Researcher: A tryptophan, the bulkiest of side chains, sits in a helix at our site on phage regulatory protein CII (CP76) from Desulfovibrionaceae.

The target sequence is: MNNSRKSVALEIQNMVLRHRTLSVEQISEQTFGSAKSHWTLYKELNPEDSTAKMGVLDLVPLMKTCGSITPLEAIAHQMNMVVFPLPEAGIFTGHLENDMNRTTKEFSDAVVKFASIMEDGRIEPHEFAEFEKEMMEFISAALHWRNGIKALVEE

The starting design, a 92-residue minibinder, is: SRLQRLVEELDGSEDDDALLDLFQQIHNEALRVAGPGNPTDEEYDAALEGLEIDRAIEIVEDPDNSVDTRTAHALAVINYARDKAQAAREAQ

In silico complex, binder last:
């Protein structure tokens, strides 16, 4: 198994076997019911077994049951991509200038946070968490704005 | 053997984080030693019935046994480790 497949397979295994609140049997039952036994799931979780592969169509339900996207993040990383949550589905209001203004405000908030954390020359984990929150709000607003424009594009 | 040592550590532990780590290590090691077998569900169930953990490990590690027999017993050893880790988490 090459390193790329092993990395994704390991993240799937960690997500299931190291789950903090659900057992493997509970995960298997909630995800597959009778369609796949937990014995089959154990075999498919083995990153060293090239003959027992988890189907790609099983991955999304498994991630939803486990409440984790770490395998998706591993796939994206190997494709030189990042994963970002979609902005909440909202009713498009036609107020694109408001979307633009919110995006500008959120970017400014991220800039202010960056300046604050760089003042002492160290970036502590809680400072990064605060910056990441502001950055995620900016990206979310930008995506919402872009999606609003896209919705108006004539086919 | 590494598998025997891991199971001995599992049996001697009650810490649920340690049991979770050991369960994952036992999963990986048992299947590595057994190889890529494809036992039937009946073979899995038979390996679980009347499981004697030391005997199951011997079966997994004996290259004279078929890969399917070795894999069925590897999964039984994994299930043993899972049950202990799950019982510890439920006792919290």
């Amino acid at each position: 198994m090459n390193n790329s497949r092993k990395s994704v397979a390991l993240e799937i295994q960690n997500m299931v076997l190291r789950h903090r609140t659900l057992s493997v049997e509970q995960i298997s039952e909630q995800t597959f019911g009778s369609a796949k036994s937990h014995w089959t799931l154990y075999k498919e979780l083995n990153p060293e077994d090239s003959t027992a592969k988890m189907g790609v169509l099983d991955l999304v339900p498994l991630m939803k049951t486990c409440g984790s996207i770490t395998p998706l993040e591993a796939i994206a990383h190997q494709m030189n991509m990042v994963v970002f949550p979609l902005p909440e589905a909202g009713i498009f209001t036609g107020h694109l200038e408001n979307d633009m203004n919110r995006t500008t405000k959120e970017f400014s908030d991220a800039v202010v946070k960056f300046a604050s954390i760089m003042e002492d020359g160290r970036i502590e984990p809680h400072e990064f968490a605060e910056f990441e929150k502001e950055m995620m709000e900016f990206i979310s607003a930008a995506l919402h704005w872009r999606n609003g424009i896209k919705a108006l594009v004539e086919e | 053997s590494r598998l025997q040592r891991l199971v001995e550590e599992l049996d001697g532990s009650e810490d649920d984080d340690a049991l979770l780590d050991l369960f994952q290590q036992i999963h990986n090691e048992a299947l590595r030693v057994a190889g890529p077998g494809n036992p039937t569900d009946e073979e899995y169930d038979a390996a679980l019935e009347g499981l004697e953990i030391d005997r199951a490990i011997e079966i997994v590690e004996d290259p004279d046994n078929s890969v399917d027999t070795r894999t069925a017993h590897a999964l039984a050893v994994i299930n043993y480790a899972r049950d202990k880790a799950q019982a510890a988490r439920e006792a919290q």

What does the mutation L20D do in the binder's helix 2?

Modeller: Every structure and every shift in binding here is computed, with no measurement to confirm it. The starting design has no reliable placement on the target, so its contacts are unknown. With L20D, predicted binding is reduced and the placement stays uncertain. Aspartate may be a poorer fit for a helix than leucine.

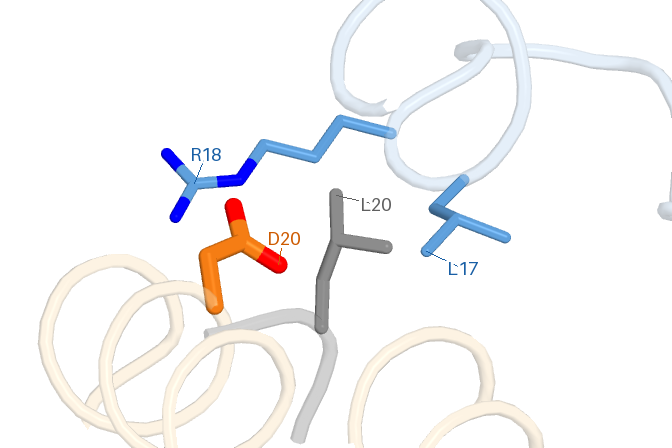
Binder mutation L20D, with the old side chain gray, the new one orange, and target L17 and R18 blue. Dashes in these pictures mark polar contacts in a single prediction; only those that persist from model to model count as bonds in the text.

Researcher: What about F23L, in the same helix?

Modeller: That candidate is predicted to bind worse than the start. It trades an aromatic ring for a smaller hydrophobic group, but there are no dependable contacts to explain the result.

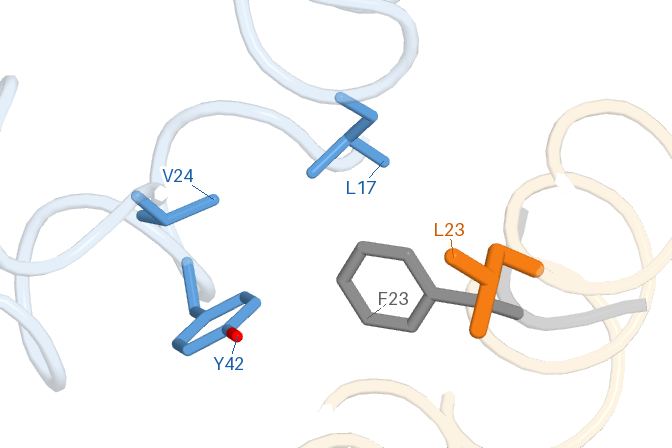
F23L with target L17, V24 and Y42.

Researcher: Suppose F23D and N28H in helix 2 come with D45T in helix 3 and Q86M in helix 5.

Modeller: The combination is a poorer predicted binder, again without a settled position. Replacing a hydrophobic ring with a charge could be costly, though no mutation can be singled out.

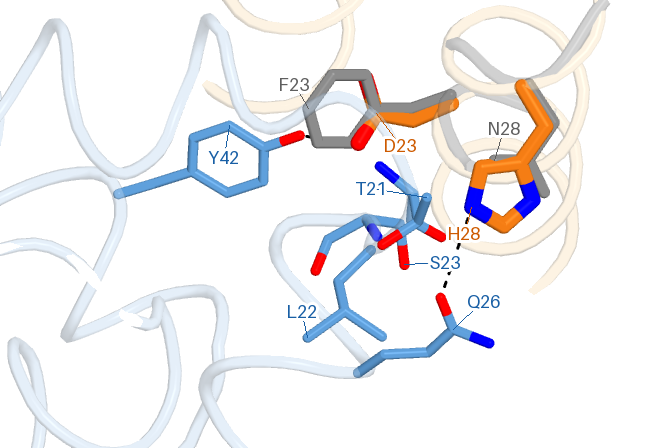
N28H and F23D with target T21, L22, S23, Q26 and Y42, the old binder overlaid on the new pose.

Researcher: And H27Q alone, in helix 2?

Modeller: It is expected to be a weaker binder than the start. A flexible amide replaces the histidine ring, but how either meets the target is unresolved.

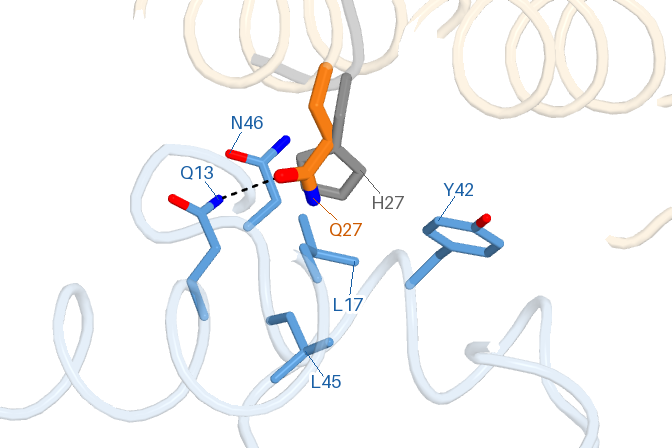
H27Q with target Q13, L17 and Y42.

Researcher: What happens with D21P in helix 2, L48F in helix 3, and I78F and N79F in helix 5?

Modeller: Predicted binding drops, and the complex remains ill defined. Proline may disturb the helix, or the added rings may crowd it.

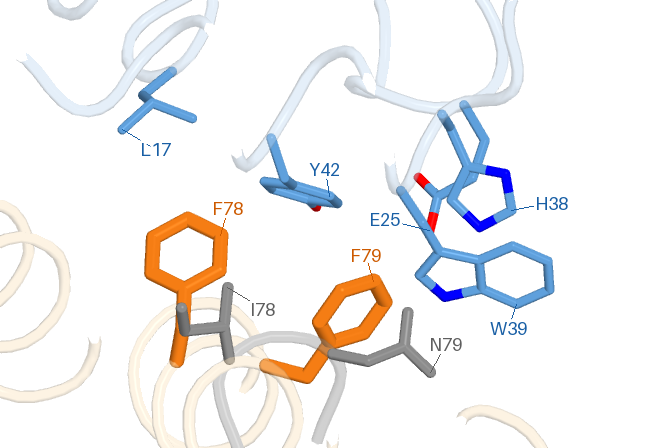
N79F and I78F with target H38, W39 and Y42.

Researcher: How does Q24E fare, turning an amide in helix 2 into an acid?

Modeller: It is predicted to bind more weakly. Glutamate keeps the shape but adds a charge and loses a hydrogen-bond donor. Either might matter, though no trustworthy arrangement shows which.

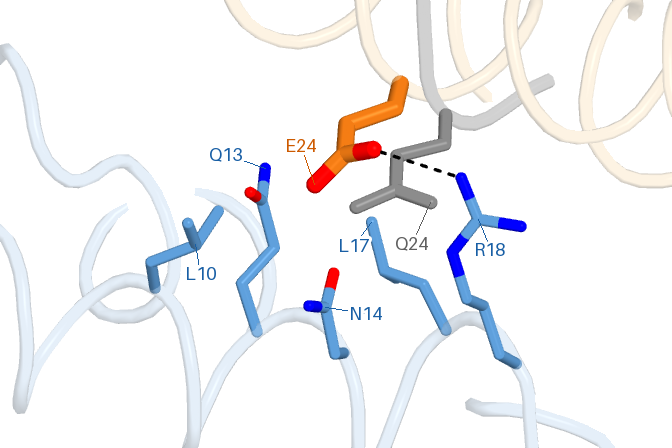
Q24E with target Q13, N14 and R18.

Researcher: What about Q24R and N28E in helix 2, plus Y44F and L48F in helix 3?

Modeller: This is a poorer predicted binder, so the start remains the running best. With no clear docking, the contacts offer no explanation.

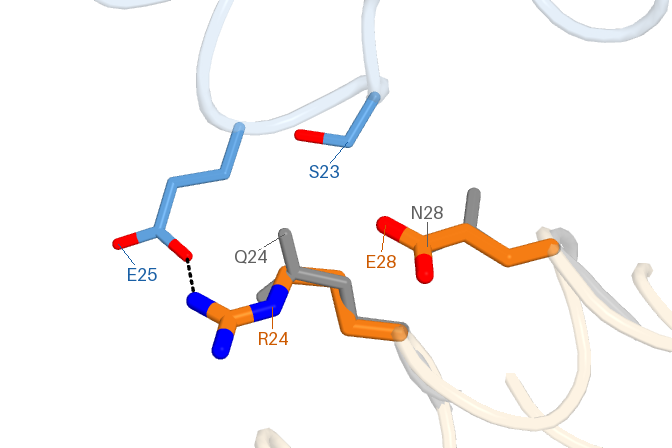
Q24R and N28E with target S23 and E25, the old binder overlaid on the new pose.

Researcher: And L48Y by itself?

Modeller: The leucine's partners are unknown. Predicted binding is improved, and this candidate becomes the running best. The binder now takes a defined position, with its Y48 against target W39. Contact between the aromatic rings plausibly helps anchor it. Phenylalanine here appears only alongside other mutations, so the hydroxyl's importance is unclear.

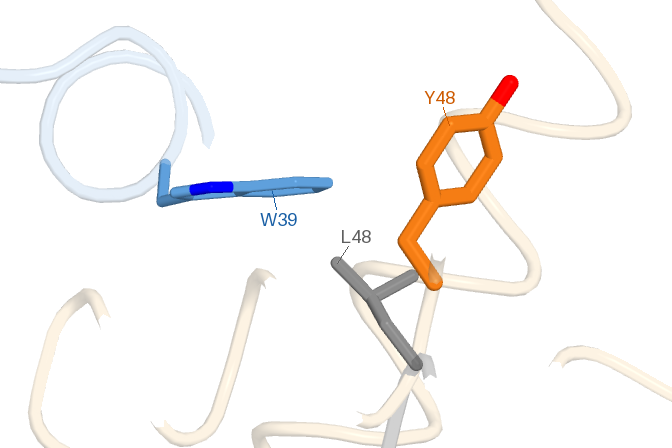
L48Y with target W39.

Researcher: Keeping Y48, what does Y44A do, one helical turn away?

Modeller: Binder Y44 also rests against target W39. With alanine, predicted binding is greatly improved, and the mutation joins the running best. A44 still touches W39, which suggests that a methyl group lets the tryptophan settle against helix 3 where a second tyrosine crowds it.

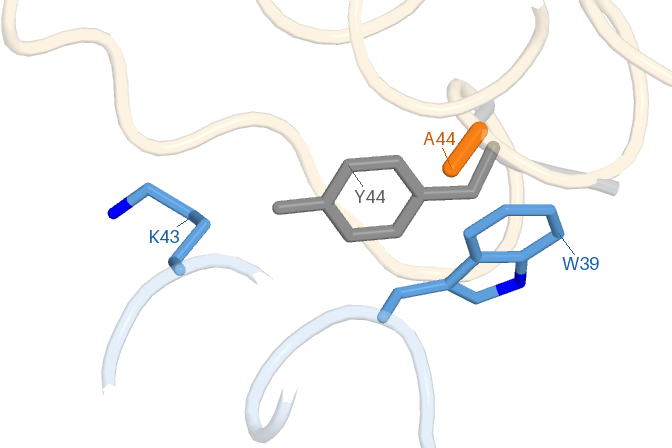
Y44A with target W39 and K43.

Researcher: On that background, what about N38D, D45E, N79Q and R82E?

Modeller: The binder's loop residue N38 grazes target K43, and its D45 hydrogen-bonds to target W39. In helix 5, N79 lies against target W39 and Y42, hydrogen-bonding to the latter, while R82 forms a salt bridge with target E25.

Predicted binding is essentially unchanged, so none is kept. D38 forms a salt bridge with target K43, E45 keeps its hydrogen bond, and Q79 adds one to target H38. E82 leaves target E25 for S23 and V24. Gains and losses may cancel.

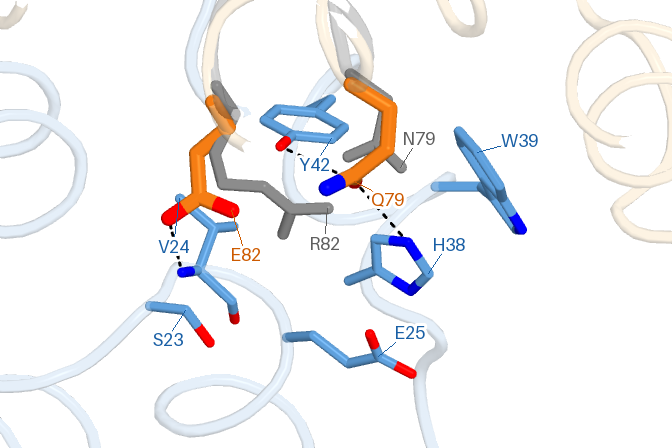
N79Q and R82E with target S23, V24, E25, H38 and Y42.

Researcher: How does F23V compare with the running best?

Modeller: Binder F23 sits against target L17 and Y42. The candidate is predicted to bind about as well and is set aside. Valine reaches only L17. Elsewhere, binder D17 gains a salt bridge to target R20 as binder R82 loses its own, so rearrangement may offset the lost packing.

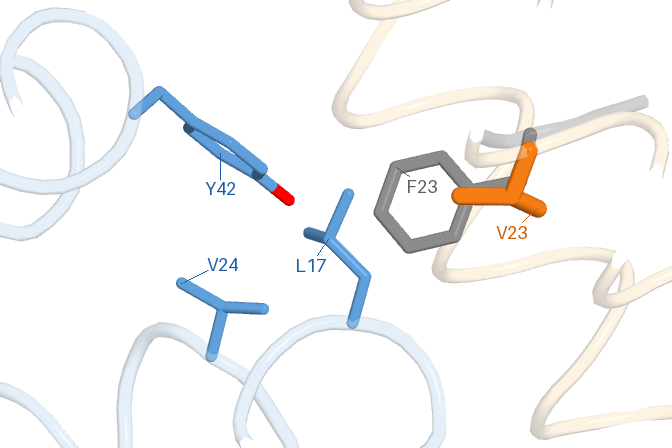
F23V with target L17, V24 and Y42.

Researcher: And L31P, further along helix 2?

Modeller: Binder L31 leans on target N46. Predicted binding stays about level, and the running best stands. Proline only brushes N46, suggesting that this contact contributes little.

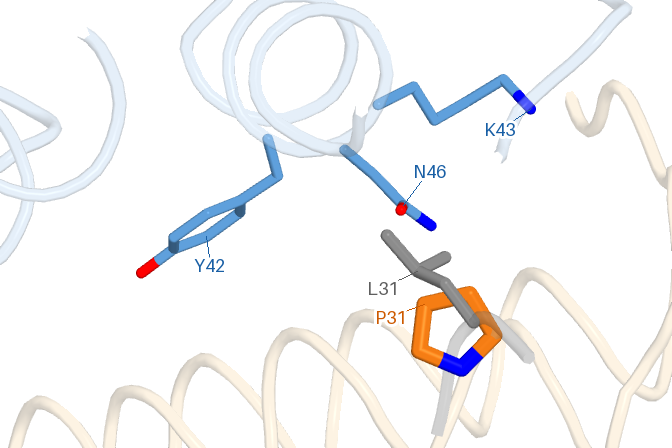
L31P with target Y42, K43 and N46.

Researcher: What comes of combining L20R, H27W, N28D and Y48Q?

Modeller: Binder L20 lies against target R18, and binder Y48 against W39. Binder H27 and N28 both hydrogen-bond to target Q13, and H27 also nestles among target L17, Y42, L45 and N46.

This candidate is predicted to bind far worse, and its placement becomes unreliable. Possible causes include repulsion from target R18, crowding by the new tryptophan and loss of the ring beside target W39, but they cannot be separated.

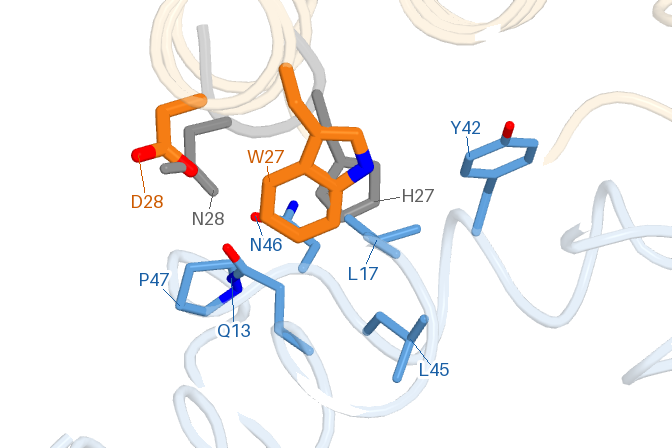
H27W and N28D with target Q13, L17, Y42 and N46.

Researcher: What if H27Q comes with R55D, N79Q and Q86N?

Modeller: Binder H27 and N79 both contact target Y42. Binder R55, in helix 4, has no lasting partner on the target, and binder Q86 skims target S23. Predicted binding is reduced.

Q27 retains hydrogen bonds to target Q13 and the Y42 backbone but packs only against L17. Q79 hydrogen-bonds to target E25 and Y42, D55 and N86 make no stable contact, and binder R82 loses its salt bridge. Thinner packing may contribute, and H27Q alone also lowers the start's predicted binding.

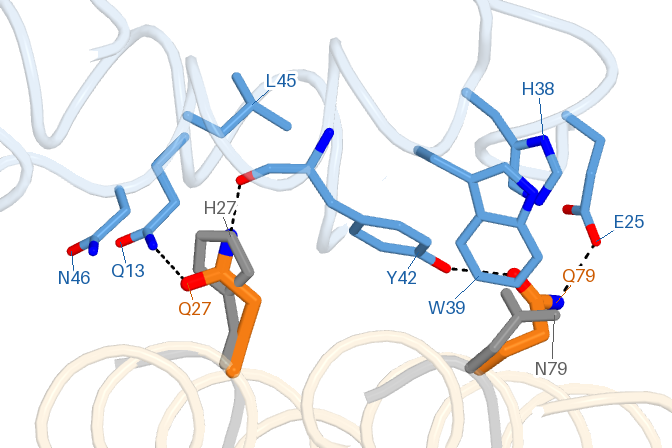
H27Q and N79Q with target Q13, E25, W39 and Y42.

Researcher: What does N79V do alone?

Modeller: Binder N79 touches target W39 and Y42 and hydrogen-bonds to Y42. Valine leaves predicted binding about the same and is not carried forward. It still contacts both rings, so the hydrogen bond appears dispensable.

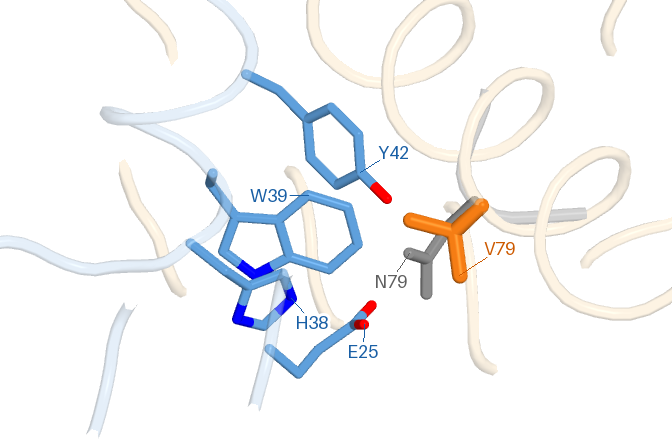
N79V with target H38, W39 and Y42.

Researcher: And P36N, in the loop after helix 2?

Modeller: Binder P36 makes glancing contact with target T51. Expected binding hardly moves, so proline stays. Asparagine hydrogen-bonds to target N46, perhaps gaining little over bonding to water.

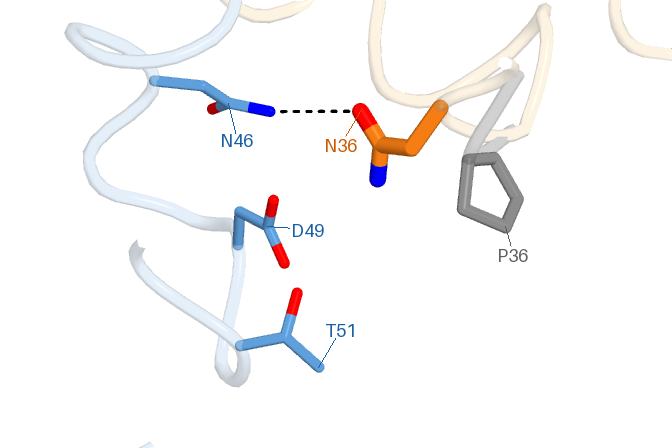
P36N with target N46, D49 and T51.

Researcher: How about T71Q, in helix 5?

Modeller: Binder T71 only just reaches target K43. The candidate is a comparable predicted binder and is not adopted. The longer glutamine rests against K43, but binder Q24 loses a hydrogen bond to target R18, possibly an even trade.

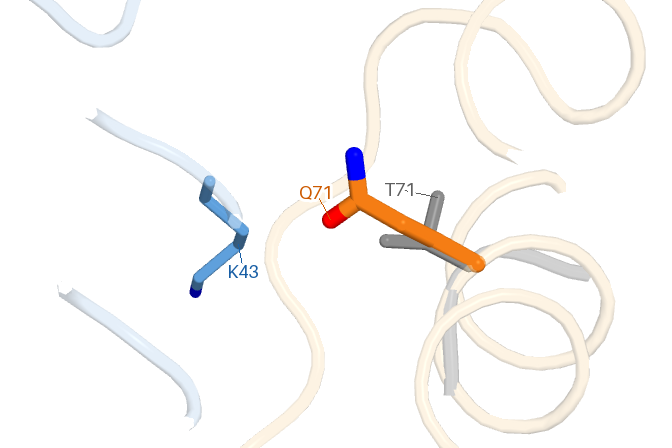
T71Q with target K43.

Researcher: What about D16L, H27L, D45A and R82Q together?

Modeller: Binder D16, in helix 2, has no persistent target contact, while H27 hydrogen-bonds to target Q13 and the Y42 backbone. Binder D45 hydrogen-bonds to target W39, and binder R82 pairs with target E25. This candidate is predicted to bind more tightly and becomes the running best.

L27 lies against target L17 and Y42, A45 against W39, and Q82 against S23 and V24, while L16 grazes target R20. Binder D17 gains a salt bridge with R20, and binder F23 and Q24 add packing with target V24 and L17, respectively. Nonpolar contact may suit these largely hydrophobic patches better than the lost polar bonds, though the credit belongs to the group.

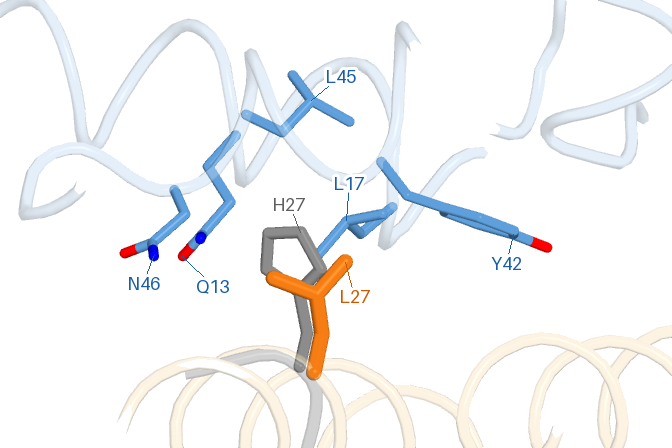
H27L with target Q13, L17 and Y42.

Researcher: Which design is best overall?

Modeller: That one, carrying D16L, H27L, Y44A, D45A, L48Y and R82Q. It is predicted to bind far better than the start, with a confidently modelled interface.

Its sequence is: SRLQRLVEELDGSEDLDALLDLFQQILNEALRVAGPGNPTDEEAAAAYEGLEIDRAIEIVEDPDNSVDTRTAHALAVINYAQDKAQAAREAQ

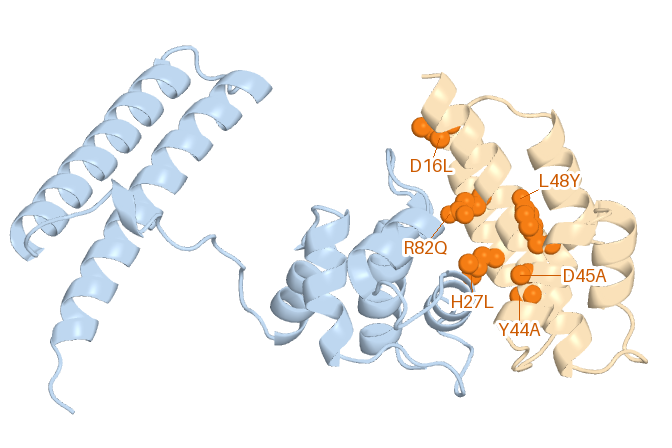
The whole final complex, with the target pale blue, the binder pale orange and side chains that differ from the start as orange spheres.

Researcher: So what does this target want from a binder?

Modeller: The predictions most clearly favor giving target W39 both room and an aromatic neighbour, through alanine at binder position 44 and tyrosine at 48. Binder A45, L75 and N79 also surround that ring, with valine tolerated at 79.

Target L17 and Y42 form a second patch, covered by hydrophobic binder residues F23, L27 and I78, although L27 is supported only as part of a group. Around it, the favored design sets acidic D17 and D21 against target R20 and R18, and the amides Q24 and N28 against target Q13. Binder R89 hydrogen-bonds to the target's loop backbone at H19 and L22.

The predictions argue against a bulky tyrosine at binder position 44 and, at least in the starting design, against acids at 20 or 24, leucine at 23 and glutamine at 27. Extra contacts to target K43 or N46 bring no clear predicted gain.